Substitutions in a minibinder against a hemerythrin HHE domain protein

The target was a hemerythrin HHE cation binding domain-containing protein from Flavobacteriaceae.

Target sequence: MSTTHLKFIEWRDNNGLHKDTLRSLSDLKFMKDELQFLENLVAAHALEVISEASSEKSKEIKQELESHKEILEKLLKELELHSNNLQILMDDEDVPGELEVYKNEHYRLLIEEMNFHSAVKKTKKNIFDMLSEIFKKNKQKKLT

Starting binder sequence: MIERLARELERAARDGDAERAERVLRELFERAAGLDSETPRKVLNAVFAVIEGLGLEDEEQALLLAAFMMEDGEALEEFIRMMEERS

Computed backbone of the complex, before any changes:
């Protein structure tokens, strides 16, 4: 998600705001599948992770994944409500102040999603760095 | 179709064709970000199928997944280099 996207919210009509929300929901649903996959990947290599002196890092990663899953469900609920509220707003003939309140909430939610993406990306990097170190050691052992 | 893209990714990896692999991964990622709630799961499953079809283990699997999930071009290049060494 880019900051350019955030700059143009003022100029979007209701259809554009709705498409933004649908895109965010789809993106978060994909991240839900990614988080489940990452959890399974870490679990599948648990014995290798424990045998390295980094069992604390593995525990931190598992805790981060659980926290991300909780935050994701909260964001999904907030965005679903936000989408429903747009439909209510569009059905109401007198909306001038309500649209500005809606756009402000829209902006807040996109910032929350952007921050969540960044946090998950850091966890992904940590997971793949840890696995890369384990696999390099295993490859060296097989060559000896 | 997602299944076609998965077959193209598998072929690109077997051929050592990094440019084709990158284009296919980018399209898979774009489809995962689509509006259909079922498509992201299908894309991720398609990447798993490529992992199994190529017989990827350990580091090869991690590189392909990093290339897809983090859009990491360096991981993709290293993955293709390792696939070339297998052939």
């Amino acid at each position: 998600m880019s900051t350019t996207h955030l700059k143009f919210i003022e100029w979007r009509d209701n259809n554009g705001l709705h498409k933004d929300t649908l895109r965010s929901l789809s993106d978060l649903k994909f991240m839900k599948d990614e988080l489940q996959f990452l959890e399974n990947l870490v679990a599948a290599h648990a014995l290798e992770v424990i045998s390295e002196a980094s069992s604390e890092k593995s525990k931190e990663i598992k805790q981060e994944l659980e926290s991300h899953k909780e935050i994701l469900e909260k964001l999904l609920k907030e965005l679903e409500l936000h989408s429903n509220n747009l439909q209510i707003l569009m059905d109401d003939e007198d909306v001038p102040g309500e649209l500005e309140v809606y756009k402000n909430e829209h902006y807040r939610l996109l910032i929350e999603e952007m921050n969540f993406h960044s946090a998950v990306k850091k966890t992904k990097k940590n997971i793949f760095d840890m696995l890369s170190e384990i696999f390099k050691k295993n490859k060296q052992k097989k060559l000896t | 179709m997602i299944e076609r893209l998965a077959r193209e990714l598998e072929r690109a990896a077997r051929d050592g064709d990094a440019e084709r692999a990158e284009r296919v991964l980018r399209e898979l990622f774009e489809r995962a970000a689509g509006l259909d709630s079922e498509t992201p799961r299908k894309v991720l499953n398609a990447v798993f199928a490529v992992i199994e079809g190529l017989g990827l283990e350990d580091e090869e699997q991690a590189l392909l997944l990093a290339a897809f999930m983090m859009e990491d071009g360096e991981a993709l290049e290293e993955f293709i280099r390792m696939m070339e060494e297998r052939s």

All structures and binding effects described here were predicted by computation, and none was measured.

As a variant of the starting design, F48L was predicted to be a weaker binder. It replaced an aromatic ring on binder helix 3 with a smaller, branched side chain. Neither design could be placed reliably on the target, so contacts could not explain the difference.

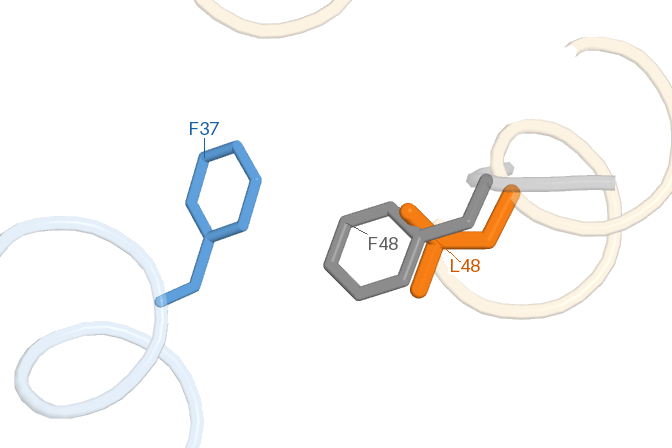
F48L near target Phe37, with the old side chain in gray, the new one in orange and target residues in blue. These views use one predicted model apiece and draw its polar contacts as dashes; only those that persist from model to model count as bonds in the text.

At the same position, F48M lowered predicted binding. Methionine is hydrophobic but flexible, and like leucine it lacks a ring. The two results hinted at an aromatic preference at binder position 48, although the binding mode remained uncertain.

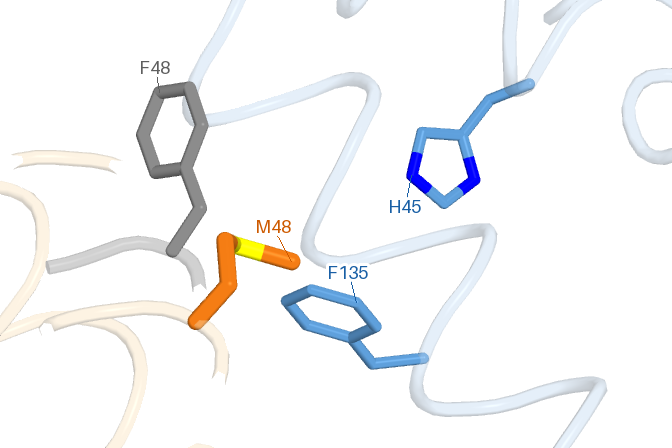
F48M with target His45 and Phe135, the old binder superposed on the new pose.

Introduced together, A33L/P40I compromised the computed affinity. The pair enlarged a binder loop residue and replaced a helix 3 proline with a branched hydrophobic side chain. The added nonpolar surface did not produce a well-defined complex.

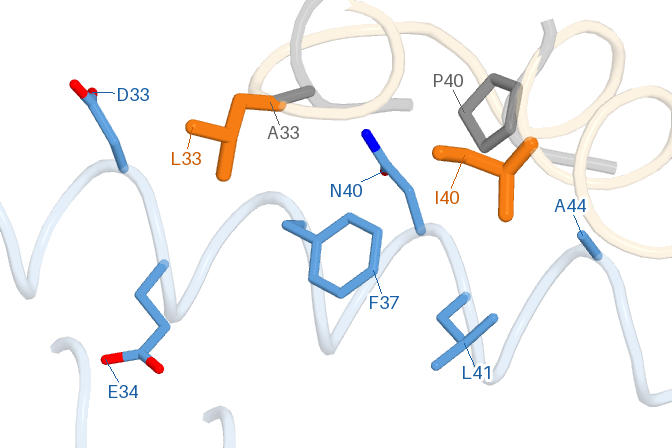
A33L/P40I with target Asp33, Glu34, Phe37 and Leu41, the old binder superposed on the new pose.

The L54F/M70Q design was also modelled as a weaker binder. It put a ring on binder helix 3 and a polar amide in place of methionine on helix 4. Without a dependable structure, the cause was unclear.

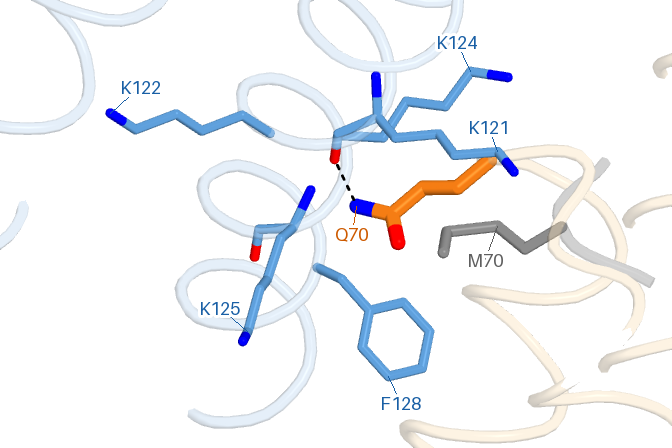
M70Q near target Lys121, Lys124, Lys125 and Phe128.

Next, L35V/F48L reduced predicted binding. It shortened a binder loop side chain and again removed the ring at position 48. F48L had been unfavorable alone, so this said little about valine in the loop.

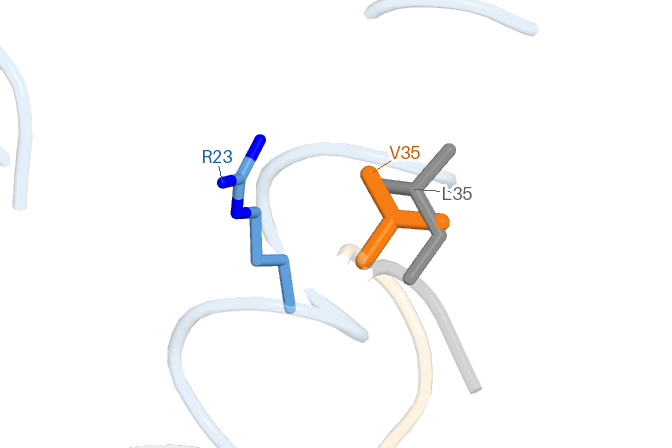
L35V with target Arg23, the old binder superposed on the new pose.

With D36N in the binder, the expected affinity was diminished. This loop substitution removed a negative charge while roughly preserving shape, but there were no trustworthy contacts from which to interpret it.

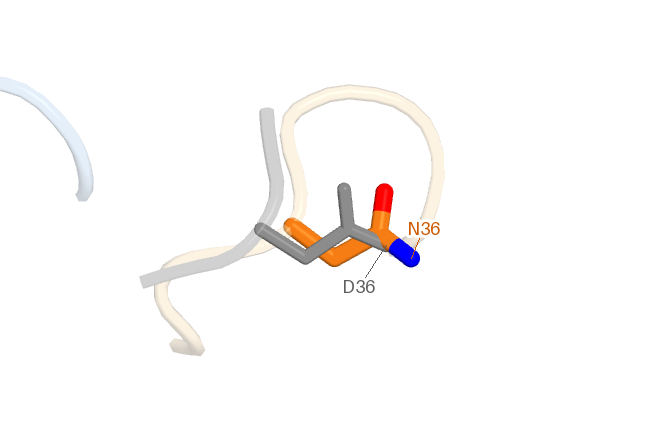
D36N, with no target residue close enough to be drawn.

M70D likewise gave a weaker predicted binder. A short acidic side chain replaced methionine on binder helix 4, and the orientation on the target was still unresolved. The starting design remained the running best.

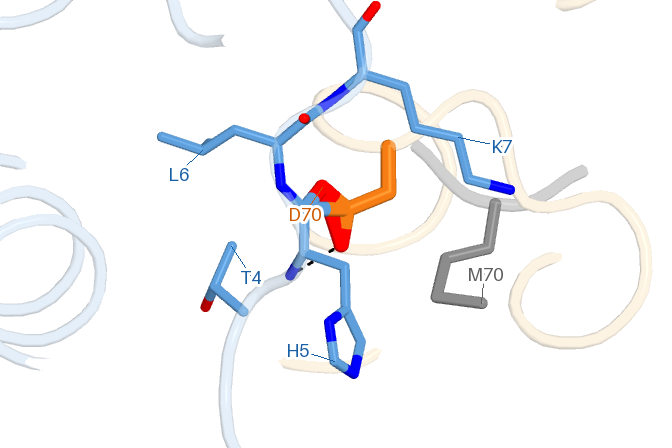
M70D with target Thr4, His5, Leu6 and Lys7, the old binder superposed on the new pose.

P40K greatly raised predicted binding, and this design became the running best. The binder now took up a well-defined position, with its Lys40, on helix 3, lying against target Phe30. The methylene chain of lysine can cover an aromatic ring while its charged tip stays in water. Removing proline may also have helped the helix, but that had not sufficed in A33L/P40I, so either the choice of replacement mattered or A33L had masked a benefit.

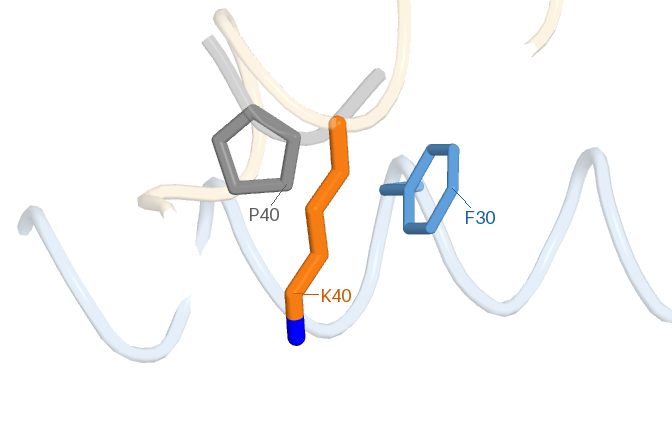
P40K with target Phe30, the old binder superposed on the new pose.

Introduced into the Lys40 design, D58L compromised the modelled affinity and was set aside. On binder helix 4, Asp58 had touched target Phe135, whereas leucine met target His45. Binder Ser37 also switched its hydrogen bond from target Ser26 to Asp27. These exchanges did not clearly account for the decline.

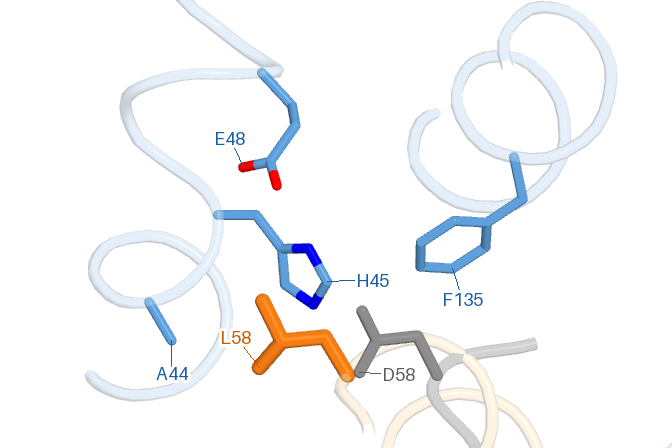
D58L near target Ala44, His45, Glu48 and Phe135.

As a variant of the running best, F48Y/D58L was predicted to be a stronger binder, and both substitutions were carried forward. Binder Tyr48 rested on target Phe37, as phenylalanine had, while position 58 exchanged target Phe135 for Ala44 and His45. Binder Arg41 gained contact with target Lys29, binder Leu44 reached target Asp33, and the Ser37 hydrogen bond again moved to target Asp27. Binder Leu65 and Met69 both lost contact with target Phe37. Because D58L alone had been unfavorable, the gain pointed to tyrosine, at least in the presence of Leu58. Unlike leucine or methionine, it kept the ring and added a hydroxyl, which plausibly suited an aromatic site with polar neighbors.

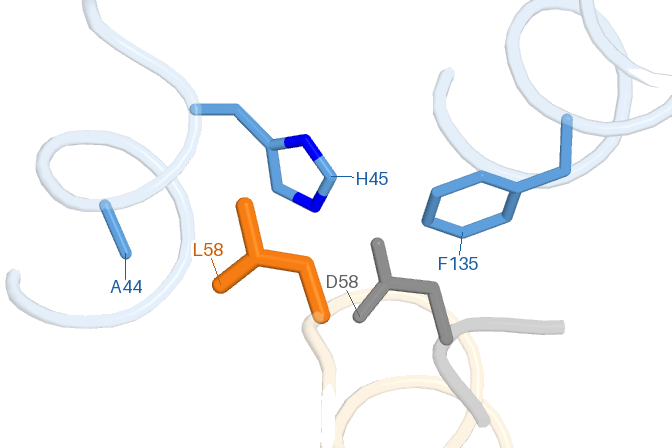
D58L in the F48Y/D58L design, near target Ala44, His45 and Phe135.

E59L/F68V sharply lowered computed binding. On binder helix 4, Leu59 kept the contact that glutamate had made with target Phe135 but could not form its salt bridge to target Lys139. Binder Phe68 had leaned on target Phe30, while the smaller valine found no consistent partner. The binder also sat differently on the target, and either loss could have contributed.

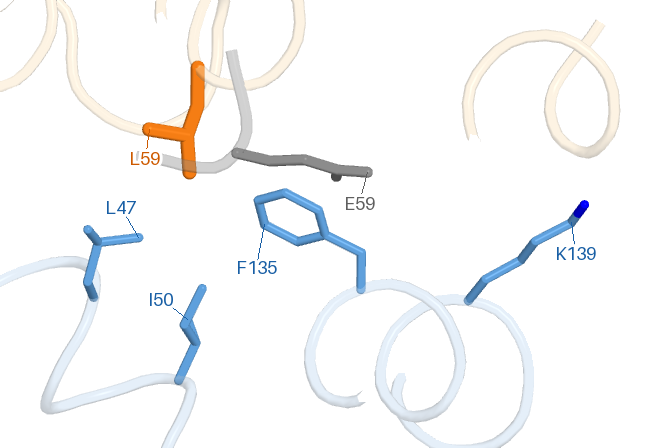
E59L near target Leu47, Ile50, Phe135 and Lys139.

Introduced into helix 4, L65I/M70I severely compromised the predicted affinity. Binder Leu65 and Met70 had both contacted target Phe128, with Met70 also lying along target Lys124 and Lys125. The variant could no longer be positioned with confidence. Isoleucine branches close to the backbone, so the result suggested that this patch needed a particular shape and reach as well as hydrophobicity.

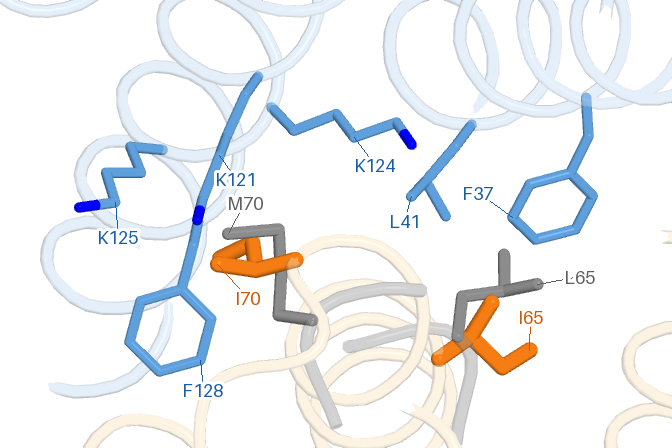
L65I/M70I near target Phe37, Leu41, Lys124, Lys125 and Phe128.

The Y48T/M70W design was modelled as a far weaker binder and had no reliable binding mode. Threonine removed the binder ring that had met target Phe37, and tryptophan put a rigid bulk where methionine had fitted against target Lys124, Lys125 and Phe128. Lost coverage and crowding were both plausible causes, but they could not be separated.

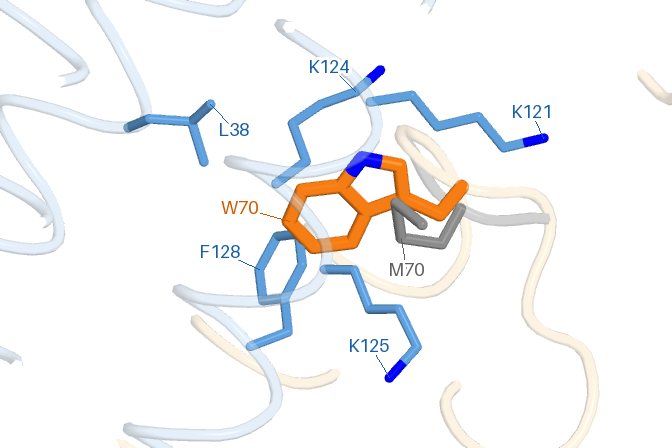
M70W with target Leu38, Lys124, Lys125 and Phe128, the variant superposed on the earlier pose.

On helix 3, S37F/R41N greatly reduced expected binding. Binder Ser37 had sat against target Ser26 and hydrogen-bonded to Asp27, while binder Arg41 had contacted target Lys29 and Phe30 and formed a salt bridge with Asp33. The variant's placement was uncertain. Phenylalanine lacks a hydroxyl and asparagine is short and neutral, so losing either polar interaction may have mattered.

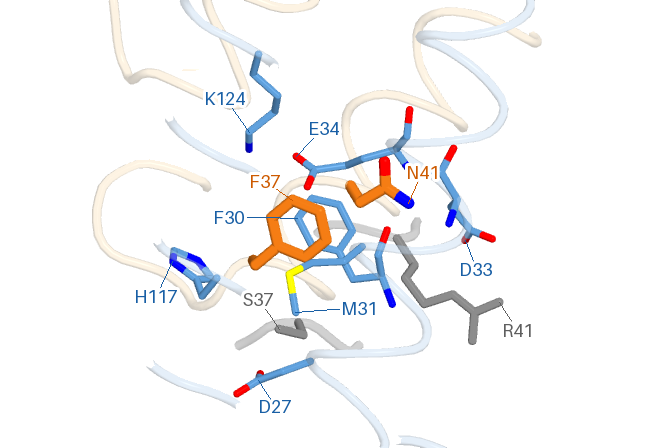
S37F/R41N with target Asp27, Phe30, Asp33 and Glu34, the variant superposed on the earlier pose.

With E10R/M69L in the binder, the computed affinity was greatly diminished. Binder Met69, on helix 4, had reached target Glu34, Leu38, Lys124 and Phe128. Leucine retained Glu34 and Leu38 and had a backbone hydrogen bond to Lys124, but no longer reached Phe128. Binder Arg41, Leu44 and Ala62 also lost contact with target Lys29, Glu34 and Leu41, respectively. The shorter reach of leucine was a reasonable explanation, although the charge reversal on helix 1 could have acted indirectly, even with neither Glu10 nor Arg10 steadily touching the target.

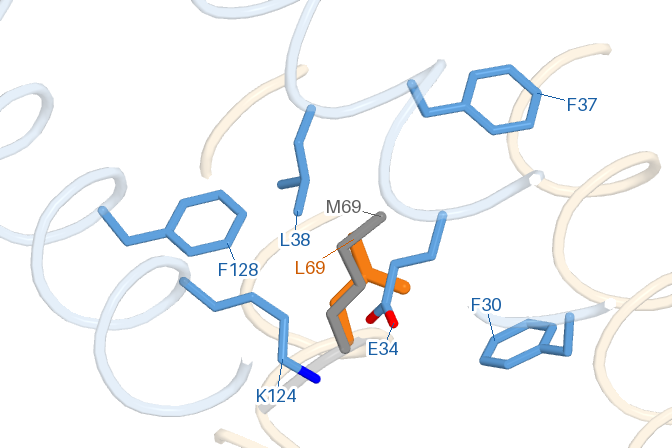
M69L near target Glu34, Leu38, Lys124 and Phe128.

E38W/A66T gave a much weaker predicted binder, with no settled position on the target. Binder Glu38, on helix 3, had made a backbone hydrogen bond to target Ser26, and binder Ala66, on helix 4, had sat against target Phe128. Tryptophan may have disturbed the first site, or the branched, polar threonine may have crowded the second. The running best still carried only P40K/F48Y/D58L.

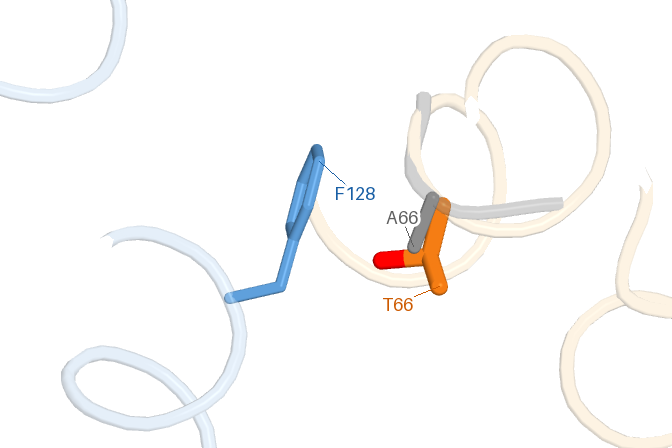
A66T beside target Phe128.

A6V/A62M raised predicted binding and was retained. On binder helix 4, Ala62 had touched target Leu41 and Phe135. Methionine kept both and extended to target Phe128, Leu131 and Ser132, apparently filling a largely hydrophobic space. Binder Asn45 gained a hydrogen bond to target Asp33 and contact with Phe37, and binder Arg41 settled against Asp33. Binder Leu44 and Phe68 drew away from target Asp33 and Phe30, respectively. Position 6, on helix 1, had no persistent target contact before or after, so Met62 was the likelier contributor, though it was not tested alone.

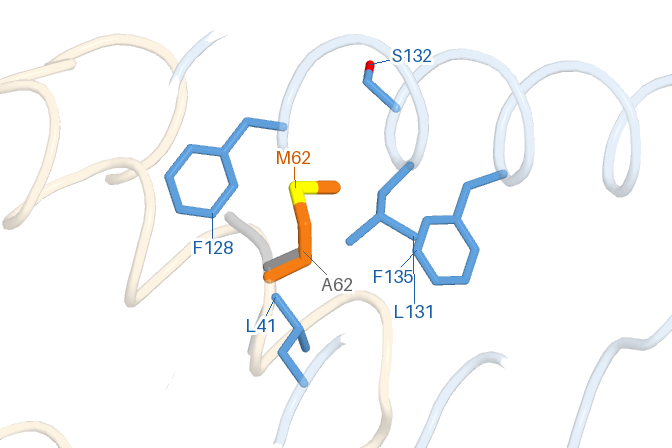
A62M near target Leu41, Phe128, Leu131, Ser132 and Phe135.

The best design overall carried A6V/P40K/F48Y/D58L/A62M. It was predicted to bind far better than the starting design, through a confidently modelled interface.

Final binder sequence: MIERLVRELERAARDGDAERAERVLRELFERAAGLDSETKRKVLNAVYAVIEGLGLELEEQMLLLAAFMMEDGEALEEFIRMMEERS

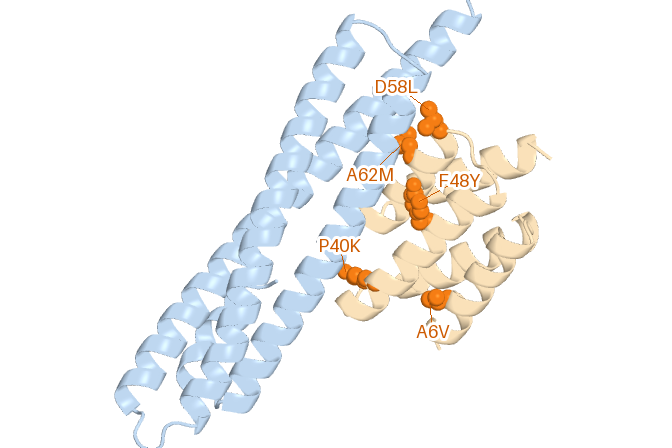
The final complex, with the target in pale blue, the binder in pale orange and side chains that differ from the start as orange spheres.

Taken together, the predictions favored a binder that laid helices 3 and 4 across the target's helical surface, covering target Phe30, Phe37, Phe128 and Phe135. On helix 3, they favored lysine at position 40 against target Phe30, the substitution with the largest gain, and an aromatic residue at position 48 against target Phe37. In the final design, Tyr48 also hydrogen-bonded to target Asn40. Binder Leu44 contacted both of these target rings, while Ser37 supplied a small hydrogen-bonding partner for target Asp27, and Arg41 and Asn45 engaged target Asp33.

On helix 4, the favored arrangement had long, flexible methionines at positions 62, 69 and 70, which joined Leu65 and a small Ala66 around target Phe128. Binder Glu59 provided an acidic partner for target Lys139. Binder Leu58 lay against target Ala44, His45, Glu48 and Phe135, but was favored only alongside Tyr48.

The predictions disfavored removing the ring at binder position 48 or placing aspartate at 70. Paired substitutions, whose individual effects remained unresolved, also argued against branching near the backbone at 65, 66 and 70, bulky rings at 37, 38 and 70, shorter side chains at 68 and 69, and loss of the salt bridges at 41 and 59.